# Reshaping a nanobody against an HPt domain

A histidine stands out on the helical surface of the target, an HPt domain-containing protein from an unclassified Oleiphilus. Its ring can both pack against a partner and form hydrogen bonds, and its neighbours include a second histidine, a stretch of small residues and a patch of leucines and isoleucines.

Target sequence: MIDIDALSARLGNNATIVEKILGIFTTQYDSGAPVFESAITSGNTEEIYHLAHSLKGALANMCADEDAAAAAELESAARSGEIPEAHLVSEMEARIRAINEQIHTHLG

Starting nanobody: QVQLVESGGGLVQAGGSLRLACIASGRTSLIQAAAWFRQAPGKEREFVAAIQRIDDSTYYGESVKGRFTISRDNAKNTVYLQMNRLKPEDTAVYFCAALTFYSFGLDPADEYDFWGQGTQVTVSS

The predicted pose of the binder on its target:
């Protein structure tokens, strides 16, 4: 889950910038389709790596550290040339959905 | 995927100017920040400049502050580095790099996932 108070504090309590950062995430990750599905179906571990790396960075910068750690696990498997285990991918997708819901609730 | 191609490098005398361009293609809407790094022979890669998409804020390495200007042209998917008052110490291969997320720190090279192949800048004394 995003620590919105921590994020806001890092941004000098600038609500406009906070909302823009949250909106960048939903624009990129709230598309209705699972984030990793296409890359996993094609067996493209390089694409899985890039997706996981970008997601990890986004979550960490939004102060969602536990969710960023989950993305790092997918990143590590893909860096090794492996398809991440299905349950890890499913859990990551559930975390993404929860984050998107949190953002929508916050933005009102 | 994002592809980055640099151009504008070359040989220039000290005190001169060059303008580098970095043209992005592919899924360019994913780019949230772009940066220039440089690497001289036998030295580590050095942060030069970066620009954030969200507000066009710019950041500069201490060695280039006041001499270099980073800018972007969204219509052309291009980021520029205007280099003025060049010194022999600016001689390096210059790399364009891109981030796909908002970041509070733009100078760590290992955050950047997409890189160009580099363009040589040589400043003669």
């Amino acid at each position: 889950m995003i620590d919105i108070d921590a994020l806001s504090a890092r941004l000098g309590n600038n609500a406009t910038i906070v909302e823009k950062i949250l909106g960048i995430f939903t624009t990129q990750y709230d598309s209705g389709a699972p984030v990793f599905e296409s890359a996993i179906t094609s067996g493209n571990t390089e694409e899985i790596y890039h997706l996981a790396h970008s997601l990890k960075g986004a979550l960490a910068n939004m102060c969602a550290d536990e969710d960023a750690a989950a993305a790092a696990e997918l990143e590590s498997a893909a860096r090794s040339g492996e398809i991440p285990e299905a349950h890890l991918v499913s859990e990551m997708e559930a975390r993404i959905r929860a984050i998107n819901e949190q953002i929508h609730t916050h933005l009102g | 995927q994002v592809q980055l191609v640099e151009s504008g490098g070359g040989l220039v005398q000290a005190g001169g100017s060059l303008r580098l361009a970095c043209i992005a293609s592919g899924r360019t809407s994913l780019i949230q920040a772009a940066a220039w790094f440089r690497q001289a022979p036998g030295k580590e890669r050095e942060f030069v400049a970066a620009i954030q998409r969200i507000d066009d804020s710019t950041y500069y390495g201490e060695s280039v502050k006041g001499r270099f200007t980073i800018s972007r042209d969204n219509a052309k998917n291009t980021v520029y580095l205007q280099m003025n008052r060049l010194k022999p110490e600016d001689t390096a291969v210059y790399f364009c790099a891109a981030l796909t997320f908002y970041s509070f720190g733009l100078d760590p090279a290992d955050e950047y996932d997409f890189w160009g192949q580099g363009t040589q800048v040589t400043v003669s004394s």

Numbering runs sequentially along each chain and follows no antibody scheme. Nothing here has been assayed: all structures and effects on binding are computed.

That histidine, target H53, initially meets binder E111 and D113 in CDR3, the third binding loop. From the same loop, T100 and F101 reach target S54, Y102 rests on target I21, and F104 lies against target L7, R10, L11 and N61. Binder L30 and Q32 in CDR1 and I54 in CDR2 cover target K20, I24 and Q28. Each step is compared with the reference, the best design so far.

## 1. L30->R

L30->R makes predicted binding stronger. The binder's leucine packs against target Q28, whereas the arginine only brushes Q28, Y29 and S54. Such light contacts do not explain the gain, although a polar side chain may suit these polar neighbours better. The R30 design becomes the reference.

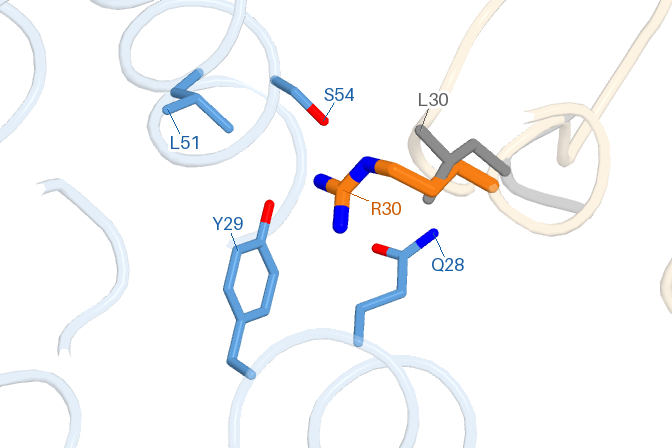
L30->R beside target Q28, Y29, L51 and S54, with the old side chain gray, the new one orange and target residues blue. Dashes in these pictures mark polar contacts in a single prediction; the text counts only contacts that most of the models share.

## 2. Q32->I and T100->D

Computationally, the binder carrying Q32->I and T100->D binds far less favorably than the reference. Before the change, Q32 rests on target I24 and T100 hydrogen-bonds with target Q28 and S54. Afterward, the binder cannot be placed reliably. Burying an aspartate's charge could be costly, but either substitution may be responsible, and both are dropped.

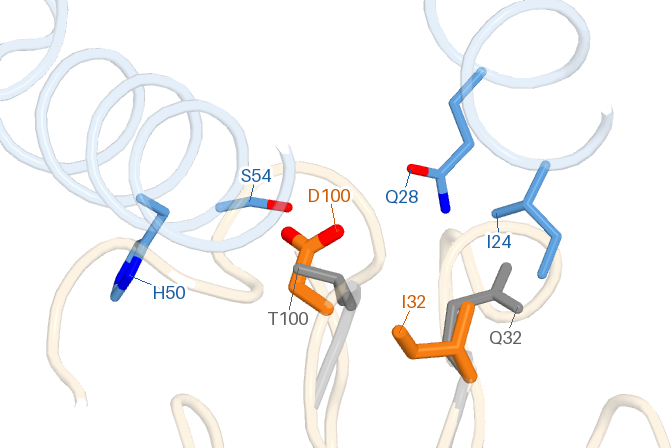
Q32->I and T100->D, overlaid on the earlier pose, with target I24, Q28, H50 and S54.

## 3. T100->Q

Relative to the reference, T100->Q seems to disfavor complex formation in the model. Glutamine can form hydrogen bonds, as threonine does with target S54, but it is longer and more flexible. Its placement is uncertain, so a preference for a compact side chain is only an inference. T100 stays.

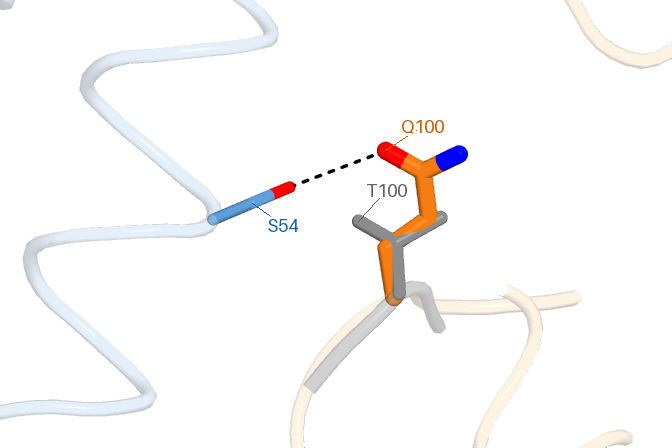
T100->Q next to target S54.

## 4. R30->L and Y102->I

Together, R30->L and Y102->I make predicted binding much weaker. The first undoes the gain of step 1. The second removes a ring that lies against target I21, at a position with a backbone hydrogen bond to target N61. No dependable pose emerges, but the size of the loss suggests that isoleucine adds a cost of its own. Neither is kept.

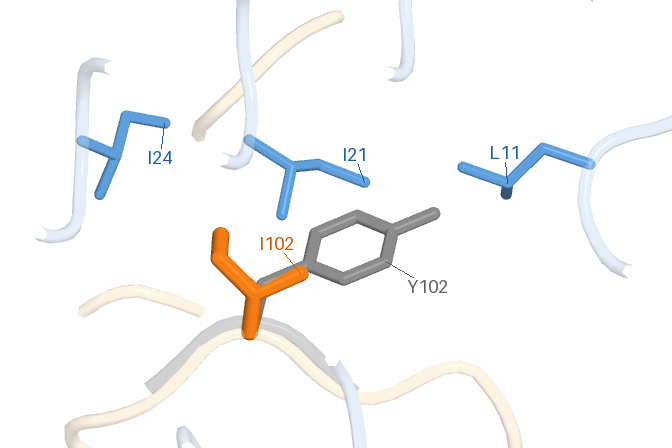
Y102->I with target L11, I21 and I24.

## 5. R30->G

The binder carrying R30->G is computed to bind less favorably than the reference. Glycine makes a backbone hydrogen bond with target Q28, replacing arginine's glancing contacts with Q28, Y29 and S54. Losing the side chain may leave CDR1 too flexible for that bond to compensate. R30 remains.

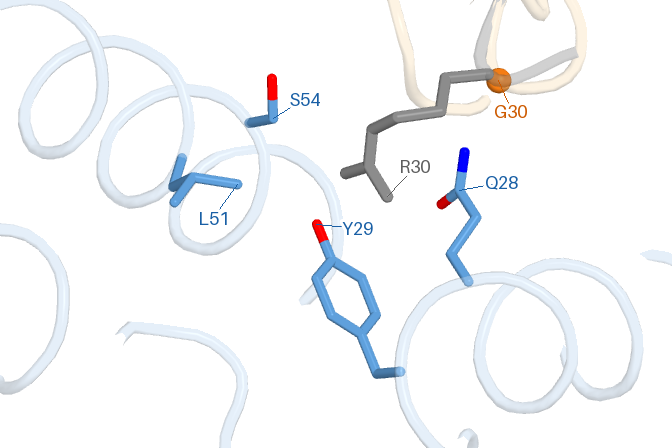
R30->G near target Q28, Y29, L51 and S54.

## 6. F101->T

Relative to the reference, F101->T is predicted to strongly disfavor complex formation. The phenylalanine lies over target S54, G57 and A58, small residues that leave room for a broad ring to approach the helix. Threonine probably cannot cover that surface, and the variant has no well-defined binding position. F101 is retained.

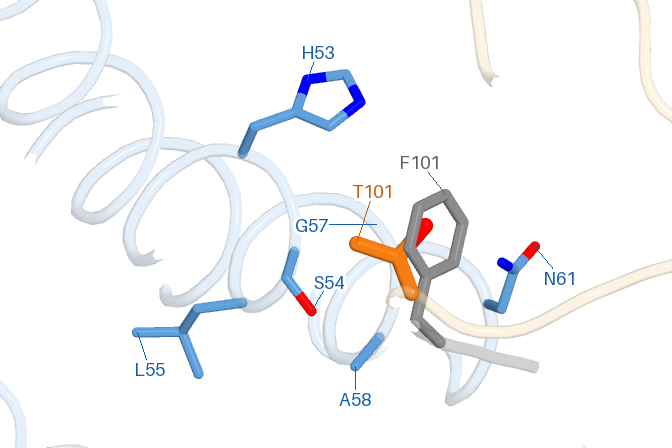
F101->T, overlaid on the earlier pose, with target H53, S54, G57, A58 and N61.

## 7. Y102->T

Y102->T makes modelled binding weaker. Tyrosine packs against target I21, while the threonine variant's contacts are too uncertain to read. Like isoleucine in step 4, threonine branches close to the backbone and lacks a ring, so it may reach this nonpolar patch poorly. The reference is unchanged.

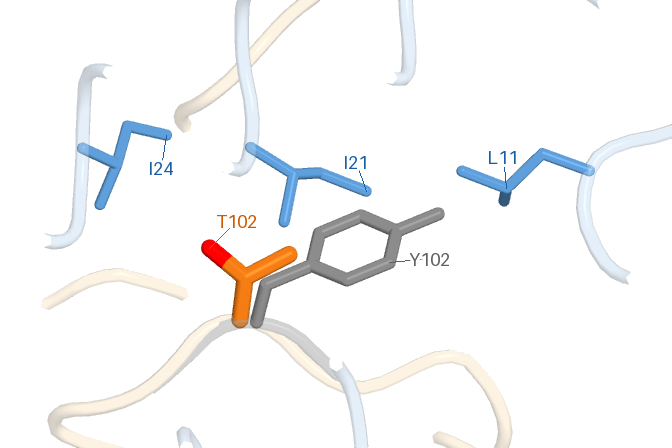
Y102->T beside target L11, I21 and I24.

## 8. E111->Q

Computationally, the binder carrying E111->Q binds far more favorably than the reference. Both residues make a backbone hydrogen bond with target H53, so the contacts do not account for the difference. Glutamine keeps nearly the same shape without the negative charge, which may lower the cost of shedding water near the target. Q111 is carried forward.

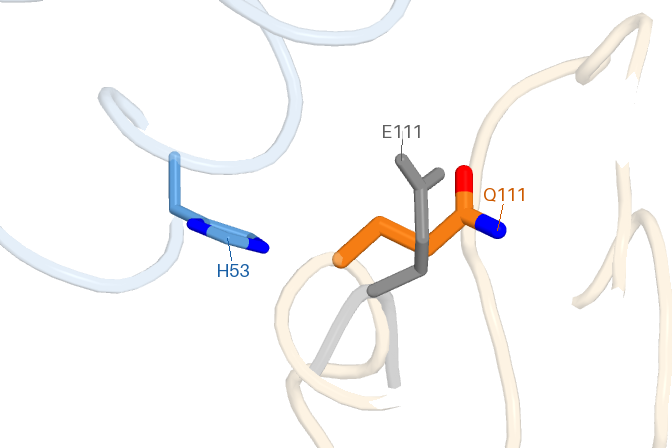
E111->Q next to target H53.

## 9. Y102->F and D113->T

Relative to the reference, Y102->F with D113->T seems to favor complex formation in the model. F102, a ring without tyrosine's hydroxyl, keeps the contact with target I21 and adds L11. D113 packs against target H50 and H53 and hydrogen-bonds to H50, whereas T113 rests on H50 and bonds to H53 and S54.

Nearby, binder F101 gains target N61, and binder D110 gains a backbone bond with H53. Binder I54 loses target I24, and T100 loses its bonds to S54. This step alone cannot divide the credit, and both substitutions enter the reference.

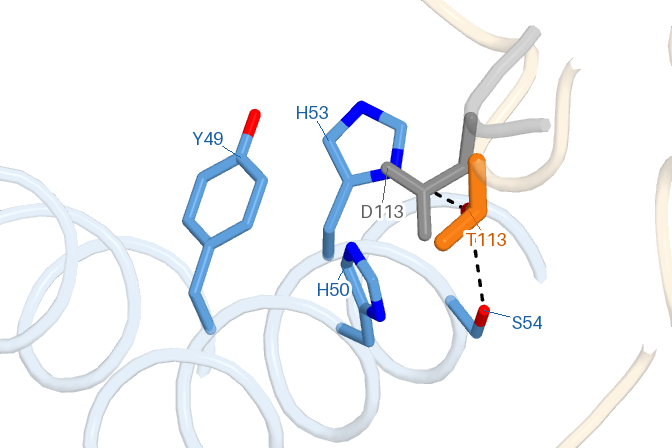
D113->T among target Y49, H50, H53 and S54.

## 10. L106->V

L106->V makes predicted binding weaker. Neither residue touches the target consistently, yet the interface shifts. Binder R30 and T100 lose contacts with target Q28, while R30 gains a salt bridge with target E47, T100 bonds to target S54 and binder I54 regains target I24. Leucine may help shape CDR3, and it stays. A new salt bridge does not guarantee a better design.

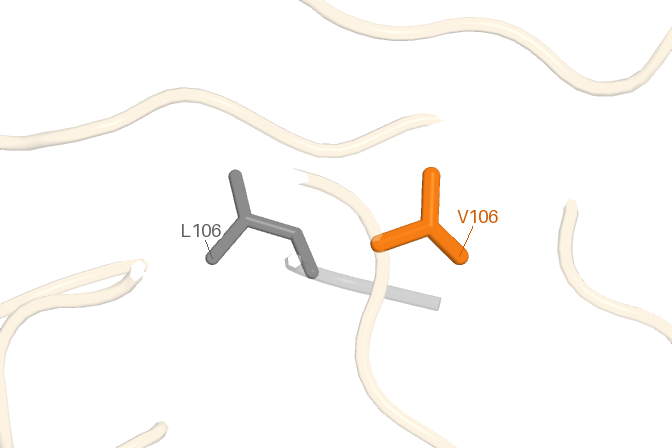
L106->V, with no target residue close enough to draw.

## 11. T113->D

The binder carrying T113->D is computed to bind comparably to the reference. Aspartate recovers its hydrogen bond to target H50 and packs against both histidines. Binder T100 bonds to target S54 again, and binder R27 pairs with target E47, while the contacts that F101, F102 and D110 gained in step 9 disappear.

This reversal isolates Y102->F as the likely source of that step's gain, though the contact with target L11 appears dispensable. The reference keeps T113.

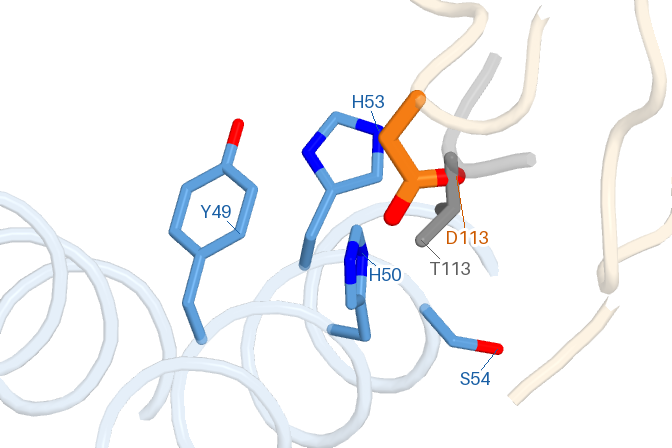
T113->D among target Y49, H50, H53 and S54.

## 12. S103->R

Relative to the reference, S103->R is expected to strongly disfavor complex formation. Serine only grazes target N61, and arginine packs against it. Binder T100, F102 and Q111 gain hydrogen bonds, but F101 loses target N61, F102 loses target L11 and D110 loses target H53. Step 11 tolerates those same losses, so the cause may instead be arginine's bulk or charge between the aromatic residues. S103 stays.

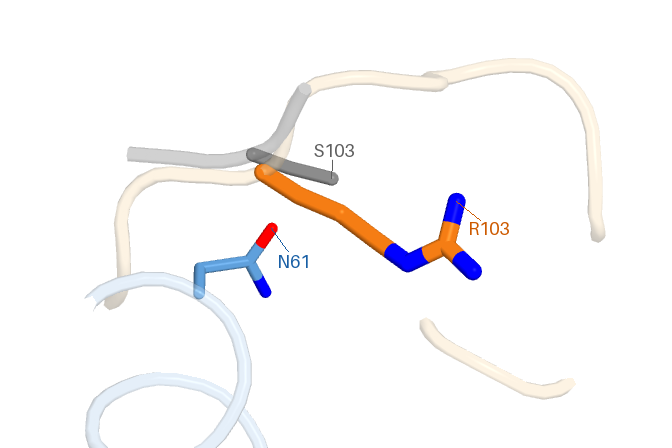
S103->R beside target N61.

## 13. A33->T

A33->T makes computed binding much weaker. This CDR1 alanine has no lasting contact with the target, and the threonine variant cannot be positioned with confidence. Contacts offer no explanation, but a larger, branched side chain might disturb the packing beneath the binder's loops. A33 is kept.

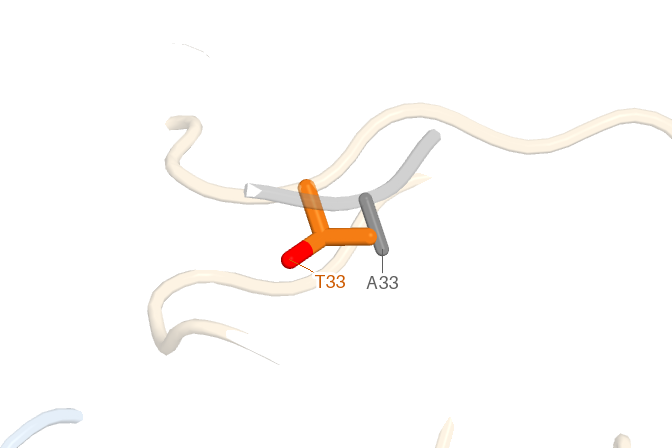
A33->T, with no target residue near enough to show.

## 14. P108->E

Computationally, the binder carrying P108->E binds more favorably than the reference. Neither residue holds a contact with the target, but binder Q111 gains a hydrogen bond to target N61, and T113 now packs against target H53. Proline restricts the backbone, so replacing it may let CDR3 settle more closely. E108 joins the reference.

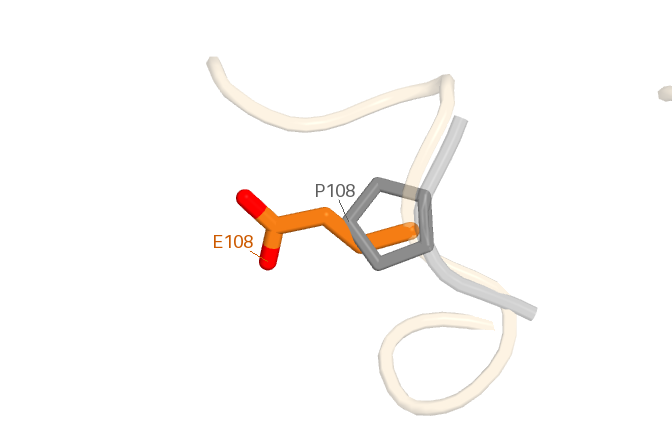
P108->E, with no target residue within drawing range.

## 15. F102->D

Relative to the reference, F102->D is predicted to heavily disfavor complex formation. The ring sits against target L11 and I21, whose hydrocarbon side chains offer a carboxylate no hydrogen-bond partners. The variant yields no trustworthy pose, but the result fits the preference for a nonpolar ring suggested by the other substitutions here. F102 remains.

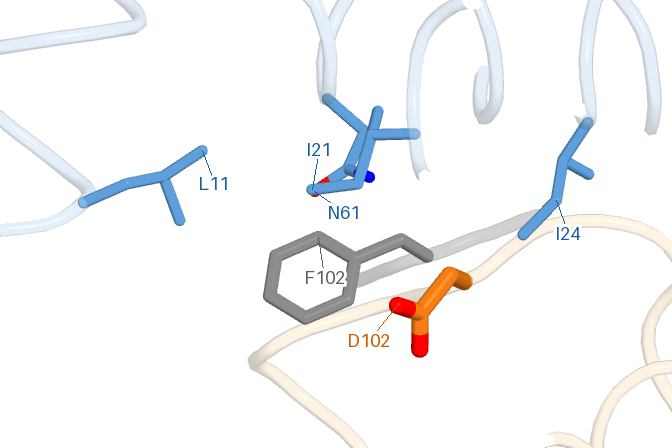
F102->D with target L11, I21, I24 and N61.

## 16. Y112->D

Y112->D makes predicted binding much weaker. The tyrosine only skims target H53, too little contact to explain the loss, and the aspartate variant's placement is unresolved. The ring may support CDR3 from within, or a new charge may be unwelcome at this spot. Y112 is retained.

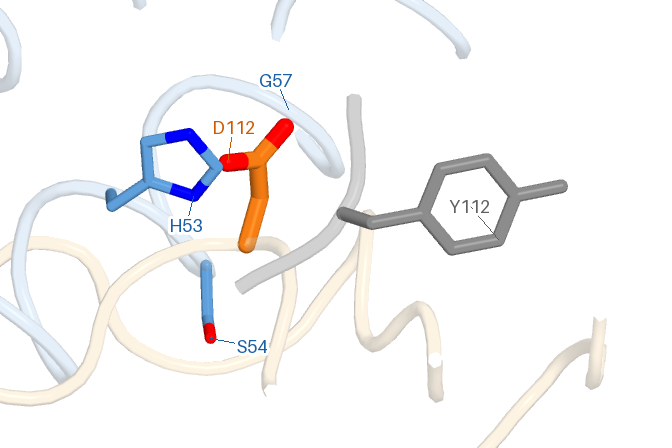
Y112->D, overlaid on the earlier pose, with target H53, S54 and G57.

## 17. R30->T

The binder carrying R30->T is computed to bind about as well as the reference. In this reference, R30 packs against target Q28 and makes both backbone and side-chain hydrogen bonds with it, while threonine makes only faint contact. Since leucine and glycine fare worse than arginine in earlier designs, having a polar side chain may matter more than its length or charge. R30 stays.

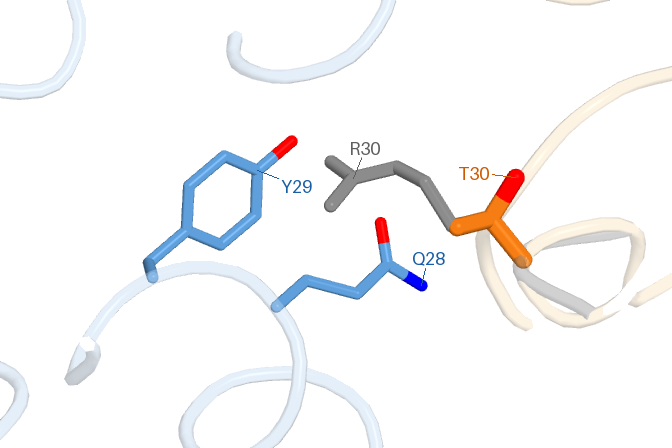
R30->T near target Q28 and Y29.

## What this target wants from a binder

The best design is the one from step 14, carrying L30->R, Y102->F, P108->E, E111->Q and D113->T. It is predicted to bind far better than the starting nanobody, with a confidently modelled interface.

Final sequence: QVQLVESGGGLVQAGGSLRLACIASGRTSRIQAAAWFRQAPGKEREFVAAIQRIDDSTYYGESVKGRFTISRDNAKNTVYLQMNRLKPEDTAVYFCAALTFFSFGLDEADQYTFWGQGTQVTVSS

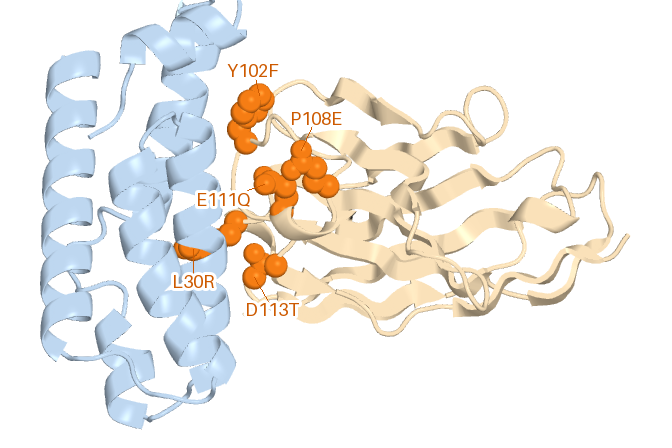
The final complex, with the target pale blue, the binder pale orange and side chains that differ from the start as orange spheres.

The predictions favor an interface built around aromatic rings in CDR3. Binder F101 covers target S54, G57, A58 and N61, and F102 meets target L11 and I21. F104 packs against target L7, R10, L11 and N61, although no substitution tests it.

Around these rings, they favor polar residues: neutral glutamine at binder position 111, compact threonine at 100, and arginine or threonine at 30, beside target Q28. Facing target H50 and H53, position 113 accepts threonine or aspartate. Away from direct contact, the preferred binder residues are A33, L106 and E108, perhaps because of how they shape the loops.

The predictions argue against replacing the binder's rings at 101, 102 or 112 with small polar or acidic residues, and against glutamate at 111, arginine at 103 or glycine at 30.